Reading a nanobody interface on an SCP2 domain

The starting design is a 122-residue nanobody, modelled against an SCP2 domain-containing protein from Rugosimonospora. The structures and binding outcomes here all come from computation, and none is measured.

Target sequence: MPDPTVELFDRLARRGHDPFLEQVRGTVRFDLATDAEILYWSVTIDRGNVRVSRDEGDADCIVHTTKARFDRVATGSANAMAMLLRAEMIVHGDVQLLVMLERLLPGPPGARGPQLALGLR

Starting nanobody: EVQLQASGGGFVQPGGSLRLSCAASGADSKRLISGWFRQAPGKEREFVSAIFFVLMSQHYYADSVKGRFTISRDNSKNTVYLQMNSLRAEDTATYYCAWQWGKDKYDSGNYWGQGTQVTVSS

A model of the two together, with the target as the first chain:
């Protein structure tokens, strides 16, 4: 079965330059716990350019959750904002980076699109 | 100790409107996100709406309330609002506000208010 986490980050890596992120600079690291280990995914944004790596490097924003919970977000079966409010997902650091990045993590069909966060409402 | 006070519930006819408020006190930590959940009798608590405390307004809605509910905030009053329009019977529930604060990896918290009853009935 495809790994929803890998699929999500592969889609991010393929985006390349995103004009929405031209005023954004920083790194968000996702720490995804499994029974055996913590998986690391780092997303670096540099003036519209998005790069993904698997390093446990420094980050401006760190998201802690389990891989199982993150898979549910990636497939659209759970709402990430609800998880934050339920303490199922913990965020440290520069939340603005996460919010900007979250707009580009729509996941599977039916997930909320990034255009809604541009203040069109 | 952080305390959340939710208010603004009441009885309203279908098609009516209510505005809920959630005021926070006792916190001096950096605010991250606030939002609303609701729970009807015999059902699980479900997500309604959320808003981040960042420079750009970022707000989110469950599909069932999109276009009818609007979340907003007043940072100077540590208060979040939920404007509920075009109310329907299925919106009847106890509405709970929730906030997350965080400062660093180990100094964060999630807080719930007591809830406010919204009843939509003829």
């Amino acid at each position: 079965m495809p790994d929803p986490t890998v699929e999500l980050f592969d889609r991010l890596a393929r985006r390349g330059h995103d004009p929405f992120l031209e005023q954004v600079r920083g790194t968000v690291r996702f720490d995804l716990a499994t029974d055996a280990e913590i998986l690391y995914w780092s997303v670096t944004i540099d003036r519209g350019n998005v790069r993904v790596s698997r390093d446990e490097g420094d980050a401006d924003c760190i998201v802690h959750t389990t891989k199982a919970r993150f898979d549910r977000v990636a497939t659209g079966s759970a709402n990430a904002m609800a998880m934050l409010l339920r303490a199922e997902m913990i965020v440290h650091g520069d939340v603005q980076l996460l919010v900007m990045l979250e707009r580009l993590l729509p996941g599977p069909p039916g997930a909320r699109g990034p255009q809604l966060a541009l203040g069109l409402r | 100790e952080v305390q959340l006070q939710a208010s603004g519930g009441g009885f309203v006819q279908p098609g009516g409107s209510l505005r809920l408020s959630c005021a926070a006190s006792g916190a001096d930590s950096k605010r991250l996100i606030s939002g609303w959940f609701r729970q009807a009798p015999g059902k699980e608590r479900e997500f309604v709406s959320a808003i981040f405390f960042v420079l750009m307004s970022q707000h989110y809605y469950a599909d069932s309330v999109k276009g009818r509910f609007t979340i907003s905030r007043d940072n100077s009053k540590n208060t979040v609002y939920l404007q509920m329009n075009s109310l329907r019977a299925e919106d009847t529930a106890t509405y709970y506000c929730a906030w997350q604060w965080g400062k660093d990896k180990y100094d964060s918290g999630n807080y719930w208010g007591q809830g406010t009853q919204v009843t939509v009935s003829s």

Numbering runs sequentially along each chain, without an antibody scheme. The nanobody's framework residues Phe37 and Phe47, with Ile33 of CDR1, cover a largely hydrophobic target helix running from Met81 to Arg86. CDR2 reaches a second target helix around Val95 and Val99, while CDR3 lies toward the strand carrying the target's Ile90 and His92. Each candidate makes substitutions in the nanobody and is compared with the baseline, the best design so far.

The first candidate changes Ala50 to Pro in CDR2, where the alanine grazes the target's Met81 and Leu85. Is the predicted effect on affinity positive, negative or null?

Result: Negative, and the model cannot place the nanobody with confidence. Proline restricts the backbone and lacks an amide hydrogen, so it may distort the strand leading into CDR2.

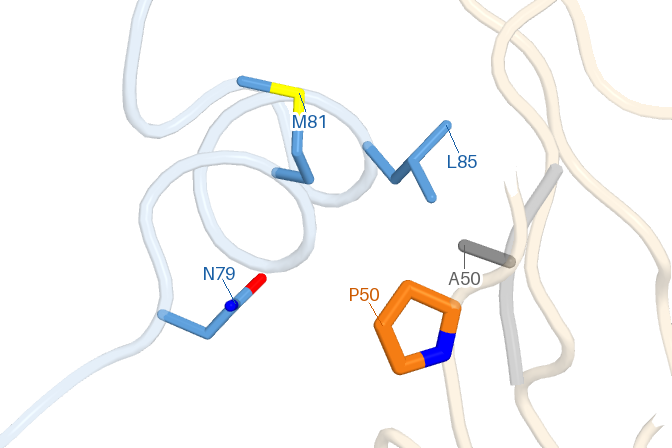
Ala50 to Pro near target Asn79, Met81 and Leu85, with the old side chain gray, the new one orange and target residues blue. Throughout, dashed lines are the polar contacts of just the one model drawn; a bond that most other predictions lack is treated as absent in the text.

Next come Gly35 to Val, Val54 to Ser and Asp104 to Ser together. Val54 packs against the target's Val95 and Gln96, while Gly35 and Asp104 only brush its Leu85 and His92, respectively. How does this candidate fare?

Result: It is predicted to fare far worse, with no reliable pose. Crowding at position 35 or lost hydrophobic contact at 54 could be responsible, but the substitutions cannot be judged separately.

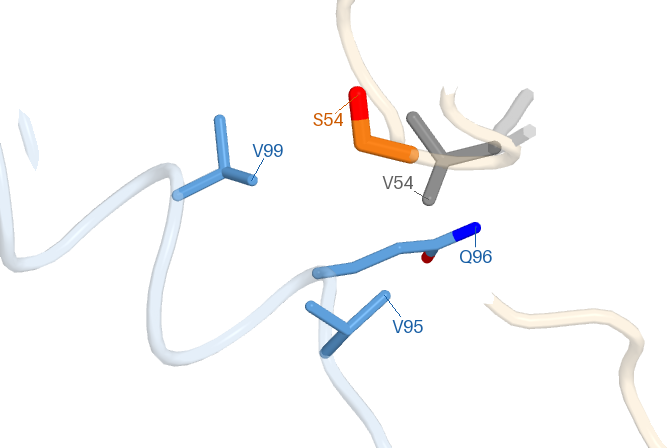
Val54 to Ser, with target Val95, Gln96 and Val99.

Another candidate combines Gly35 to Phe, Phe52 to Leu and Asp104 to Phe. Positions 35 and 104 make only glancing contact, whereas Phe52 rests on the target's Met81, Leu84, Val95 and Val99. Is this beneficial, harmful or neutral?

Result: Very harmful in the prediction, and no dependable pose emerges. Leucine may bridge the two target helices less well, and a ring may not fit where glycine sat.

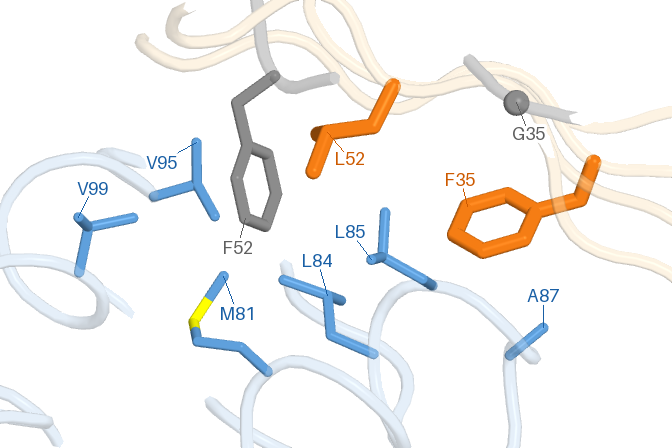
Phe52 to Leu and Gly35 to Phe, with target Met81, Leu84, Leu85, Val95 and Val99.

Now take Ile33 to Asn, Asp104 to Tyr and Tyr106 to Phe. Ile33 packs against the target's Met81, Leu84 and Leu85, and the other two skim its His92. Which way does predicted affinity move?

Result: Sharply down, with the binding position left uncertain. A polar amide is a plausible misfit against methionine and leucine, though the CDR3 substitutions may contribute.

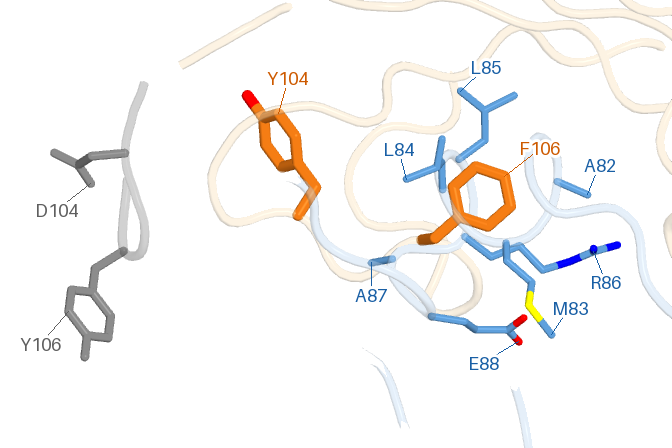
Tyr106 to Phe and Asp104 to Tyr, laid onto the earlier pose, with target residues Ala82 through Glu88.

Ser108 in CDR3 makes light contact with the target's Ile90 and His92. How does Ser108 to Tyr compare with the baseline?

Result: It is predicted to fare far better and becomes the baseline. The tyrosine packs against target Ile90, probably covering hydrophobic surface that serine leaves open. The nanobody's Gln100 also gains a hydrogen bond to the backbone of target Met89, and its Lys105 meets target His64. These gains appear to outweigh the loss of contacts from Ile33 to target Met81 and from Met56 to target Met100.

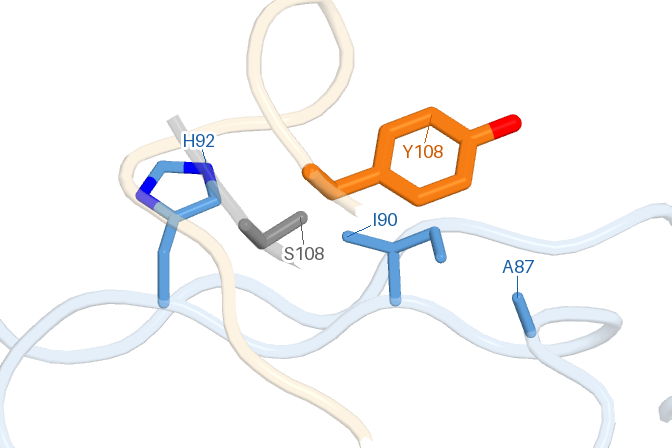
Ser108 to Tyr, with target Ala87, Ile90 and His92.

The next candidate makes Ser34 to Ala, Gln58 to Asp and Asn110 to Ser. Ser34 grazes the target's Leu85. Gln58 lies against target Val99 and Arg103, hydrogen bonding to the arginine. Asn110 hydrogen bonds to the target backbone at Leu85 and touches Ala87. Do these substitutions help, harm or change nothing?

Result: They help predicted binding, and all three join Tyr108 in the baseline. Asp58 forms a salt bridge with target Arg103, although it also sits near the like charge of target Glu102. Ser110 keeps the backbone bond and packs on target Arg86, while Ala34 still only grazes Leu85. The nanobody's Trp112 now reaches target Arg86, and its Gln100 reaches Ala87. The salt bridge is an appealing explanation, but the gain belongs to the set.

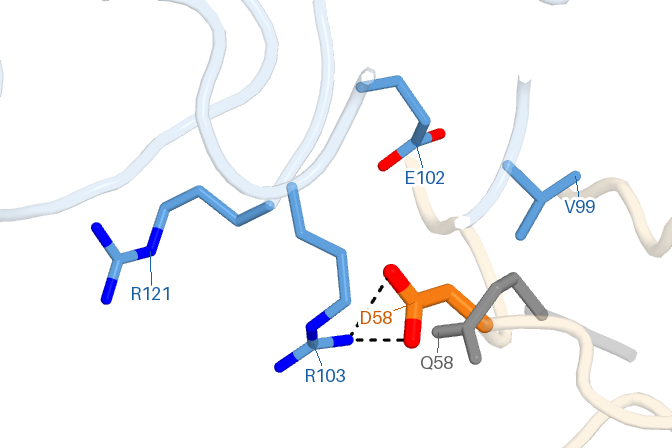
Gln58 to Asp, with target Val99, Glu102, Arg103 and Arg121.

In this baseline, Ile33 packs against the target's Leu84 and Leu85. Is Ile33 to Leu positive, negative or null for affinity?

Result: Negative, the model predicts. Leucine touches the same residues, but the nanobody loses Leu32's contact with target Val91, Gln100's bond to target Met89 and Ser110's contact with target Arg86. Moving the side chain's branch point may be enough to nudge the neighbouring loops.

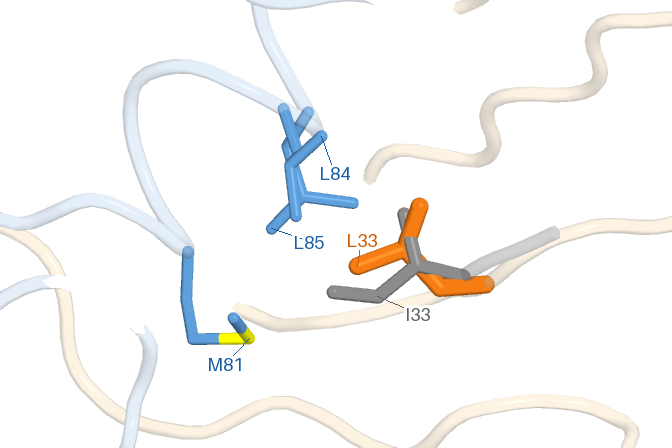
Ile33 to Leu, with target Met81, Leu84 and Leu85.

Tyr106 has no lasting contact with the target in the baseline. How does Tyr106 to Gly fare?

Result: Worse, by prediction. The glycine just brushes target His92, while the nanobody's Ala98, Asp104 and Lys105 lose their packing against target Leu85, His92 and His64, respectively. The tyrosine may help hold CDR3 in shape, which flexible glycine would do poorly.

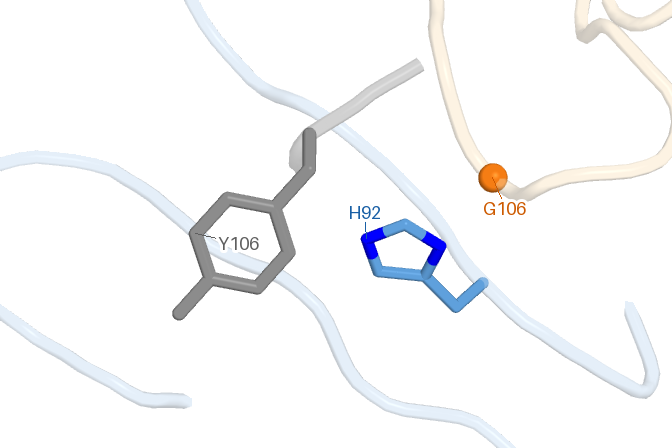
Tyr106 to Gly beside target His92, with the old binder laid onto the new pose.

Consider Ile33 to Leu with Asp107 to Arg and Tyr108 to Thr. Ile33 sits on the target's Leu84 and Leu85, Asp107 has no stable contact, and Tyr108 now covers target Ala87 as well as Ile90. Is the combination beneficial, harmful or neutral?

Result: Strongly harmful to modelled binding. Leu33 adds contact with target Met81 and Arg107 skims target His92, but Thr108 retains only Ile90, and Gln100 also leaves target Ala87. Since Leu33 alone is already unfavorable, the missing ring is probably only part of the story.

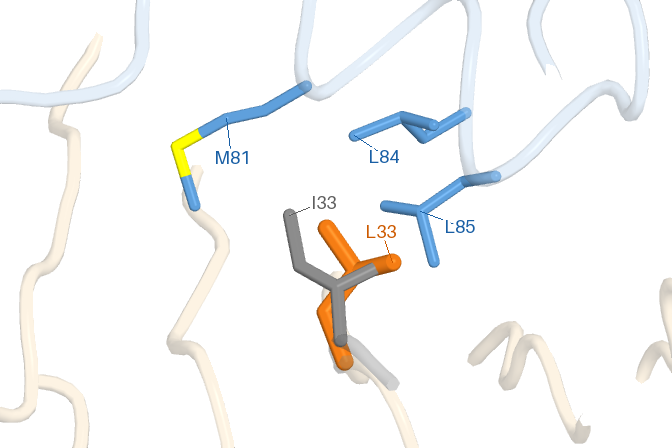
Ile33 to Leu, shown among target Met81, Leu84 and Leu85.

Gly102 to Gln, Tyr106 to Gly and Asp107 to Arg all alter CDR3 residues that make no consistent target contact. What happens to predicted affinity?

Result: It falls. Gly106 makes a backbone hydrogen bond with target Gly93 and Arg107 packs on target His92, while Gln102 stays clear. Elsewhere, Leu32 leaves target Val91, Leu55 loses its backbone bond to target Gln96, and Asp58 loses packing against target Arg103. New contacts on one loop seem to come at the expense of others.

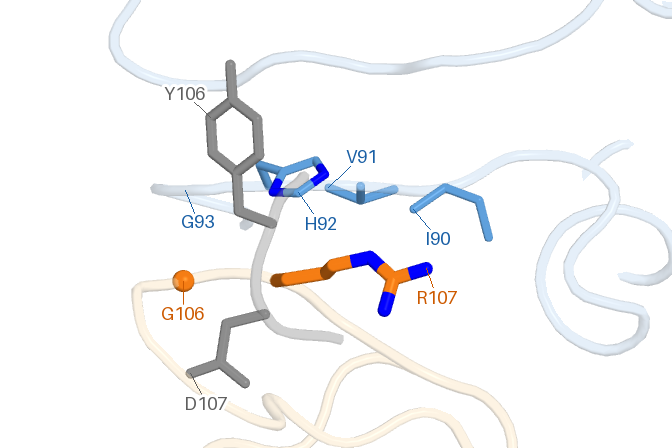
Tyr106 to Gly and Asp107 to Arg near target Ile90 through Gly93, with the old binder laid onto the new pose.

Tyr108 spans the target's Ala87 and Ile90. How does Tyr108 to Val fare on its own?

Result: It is expected to fare worse. Valine still packs on Ile90, but neither it nor the nanobody's Gln100 packs on Ala87. Hydrophobicity alone seems insufficient here, and the reach of the ring probably matters.

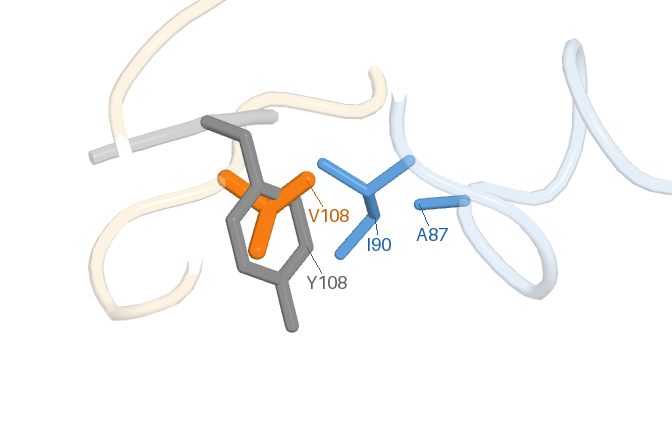
Tyr108 to Val, with target Ala87 and Ile90.

The next set is Ala50 to Ile, Ala98 to Leu and Lys105 to Gln. Ala50 lightly touches the target's Met81 and Leu85, Ala98 packs on its Leu85, and Lys105 rests against its His64. Is the effect helpful, harmful or neutral?

Result: Severely harmful in the model, which settles on no convincing pose. Enlarging both alanines may overfill the space around Leu85, though a role for Gln105 cannot be excluded.

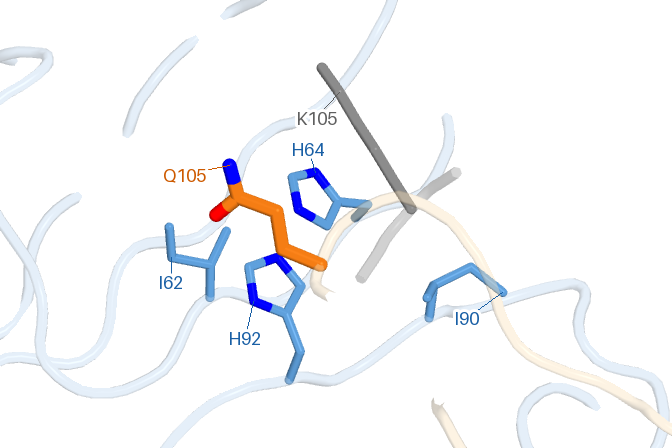
Lys105 to Gln, laid onto the earlier pose, with target Ile62, His64, Ile90 and His92.

Gln100 hydrogen bonds to the target backbone at Leu84 and Met89 and packs against Ala87. Is Gln100 to Leu positive, negative or null?

Result: Strongly negative for predicted affinity. Leucine cannot make those side-chain bonds and only grazes target Leu84 and Leu85. The pose shifts, giving the nanobody new backbone bonds to target Arg86, His92 and Gly93 but costing packing from Leu32, Ile33 and Phe47. The glutamine amide probably anchors the nanobody to polar backbone within an otherwise greasy patch.

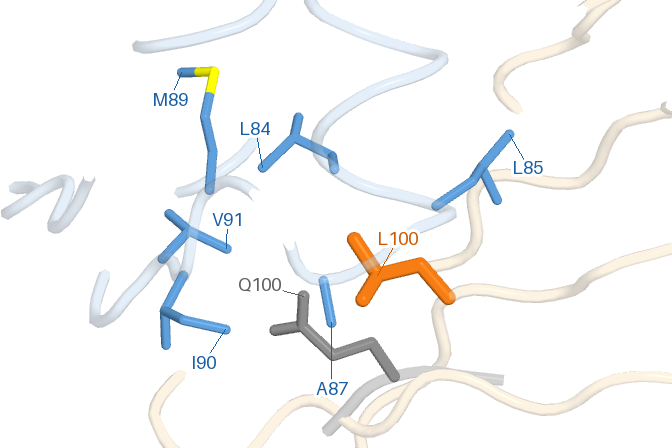
Gln100 to Leu, with target Leu84, Leu85, Ala87 and Met89.

Another candidate carries Leu32 to Arg, Asp104 to Leu and Tyr108 to Glu. Leu32 packs on the target's Val91 and Val95, Asp104 on its His92, and Tyr108 on its Ala87 and Ile90. How does it compare?

Result: It is computed to fare far worse. Arg32 hydrogen bonds to the backbone of target Val91 and packs on His92 and Val95. Glu108 lies against target Ile90 and His92, and Leu104 holds no contact. Lys105 also leaves target His64. Placing charges against hydrophobic side chains is a likely cost, although no substitution is isolated.

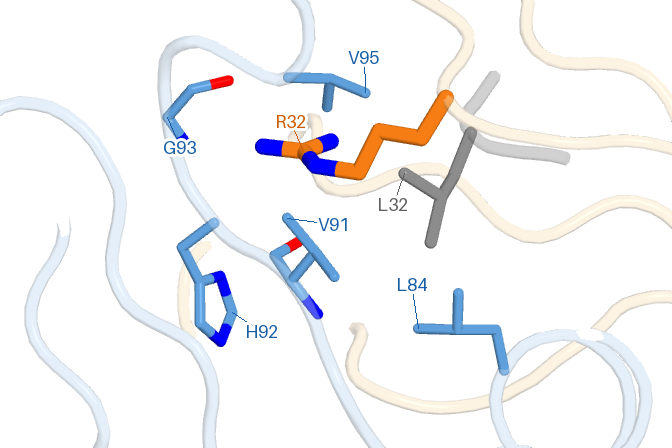
Leu32 to Arg, with target Val91, His92 and Val95.

Ser57 in CDR2 makes only a passing contact with the target's Val99. Is Ser57 to Gly beneficial, harmful or neutral?

Result: Harmful, according to the prediction. Glycine has no steady contact, and although Asp58 gains packing on target Val99, both Leu55 and Met56 lose their backbone hydrogen bonds to target Gln96. Serine may help keep this turn in the shape those bonds require.

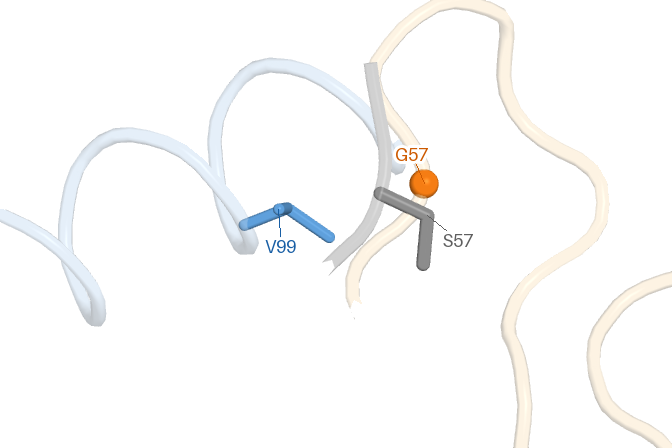
Ser57 to Gly, with target Val99.

Now combine Phe52 to Gly, Asp104 to Glu and Lys105 to Met. Phe52 sits among the target's Met81, Leu84, Val95 and Val99, while Asp104 and Lys105 touch its His92 and His64, respectively. Where does predicted affinity go?

Result: Far down, and the model offers no trustworthy pose. Removing the ring would leave a hole between the target helices, a plausible cause that cannot be separated from the CDR3 changes.

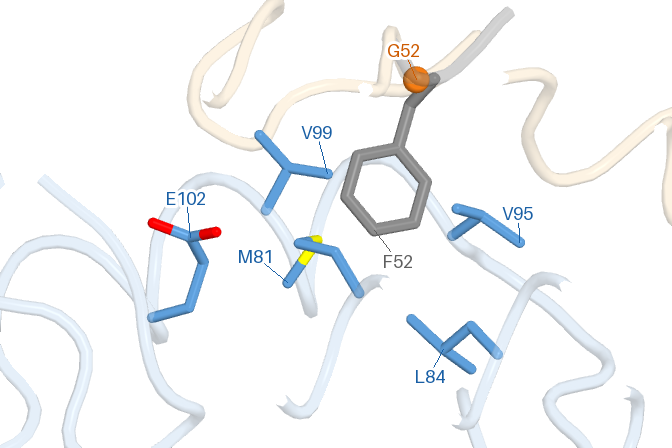
Phe52 to Gly, laid onto the earlier pose, with target Met81, Leu84, Val95 and Val99.

Next are Phe52 to Ala, Ser57 to Pro and Gln100 to Asn. Phe52 bridges the target helices, Ser57 brushes target Val99, and Gln100 bonds to the target backbone at Leu84 and Met89. How does this candidate fare?

Result: Far worse in the model, with a shifted pose. Ala52 only skims target Met81, and Pro57 grazes target Pro114. Asn100 keeps the bond to Leu84 but not Met89, perhaps because it is shorter. Phe47 also loses target Met81 and Leu85. Any of the substitutions could contribute.

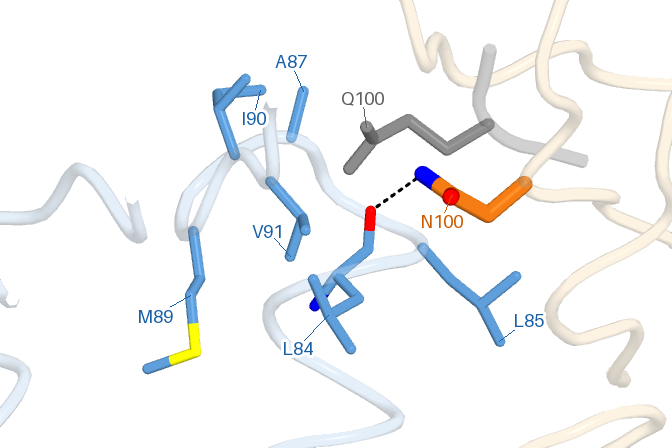
Gln100 to Asn, with target Leu84, Leu85, Ala87 and Met89.

Asp58 forms a salt bridge with the target's Arg103 while lying near its Glu102. Does Asp58 to Leu help, harm or leave binding unchanged?

Result: It harms predicted binding. Leucine removes the like-charge pairing and packs on target Val99, but gives up the salt bridge. The backbone bonds from Leu55 and Met56 to target Gln96 also disappear. A polar partner for Arg103 seems more useful here than extra hydrophobic contact.

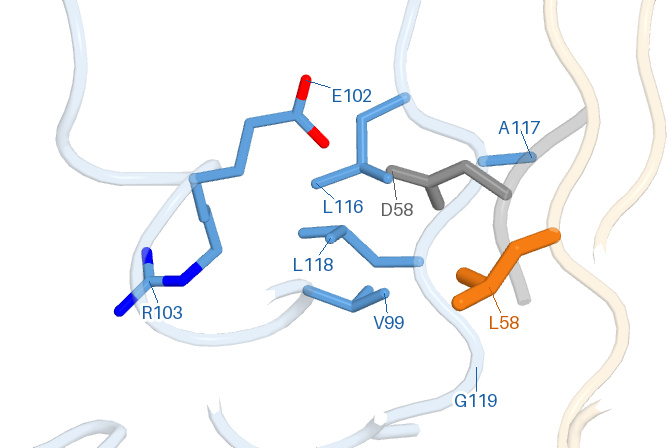
Asp58 to Leu, with target Val99, Glu102 and Arg103.

The best design overall carries Ser34 to Ala, Gln58 to Asp, Ser108 to Tyr and Asn110 to Ser. It is predicted to bind far better than the start, with a confidently modelled interface.

Final nanobody: EVQLQASGGGFVQPGGSLRLSCAASGADSKRLIAGWFRQAPGKEREFVSAIFFVLMSDHYYADSVKGRFTISRDNSKNTVYLQMNSLRAEDTATYYCAWQWGKDKYDYGSYWGQGTQVTVSS

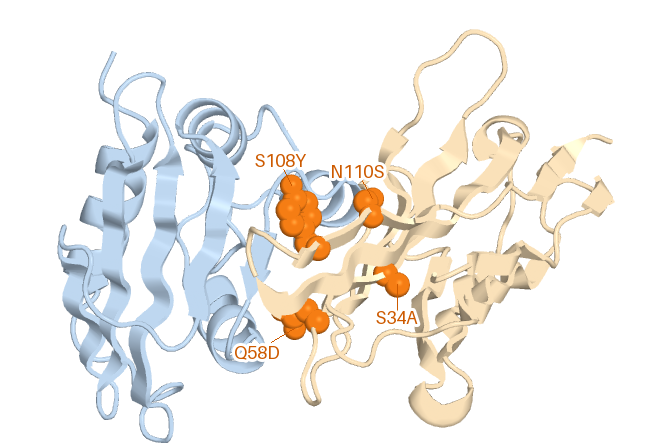
The final complex, with the target pale blue, the nanobody pale orange and side chains that differ from the start as orange spheres.

The predictions favor a binder that covers the target's Met81, Leu84, Leu85, Val95 and Val99 with well-fitted hydrophobic side chains. In this nanobody, Ile33, Phe37, Phe47, Phe52 and Val54 do that work, and isoleucine is preferred to leucine at 33. The clearest gain comes from a large aromatic side chain at 108, over target Ile90 and Ala87.

The favored polar contacts are Gln100 to the target backbone at Leu84 and Met89, Asp58 to target Arg103, and the CDR2 backbone to target Gln96. Ser110's bond to the target backbone at Leu85 and Tyr60's to target Glu102 complete that pattern.

The predictions argue against hydrophobic replacements at 58 and 100, proline at 50, and glycine at 57 or 106, where residues with little target contact appear to support their loops. Shrinking Phe52, adding bulk at 35, 50 or 98, and putting charges at 32 or 108 also look risky, though that evidence comes only from combined substitutions.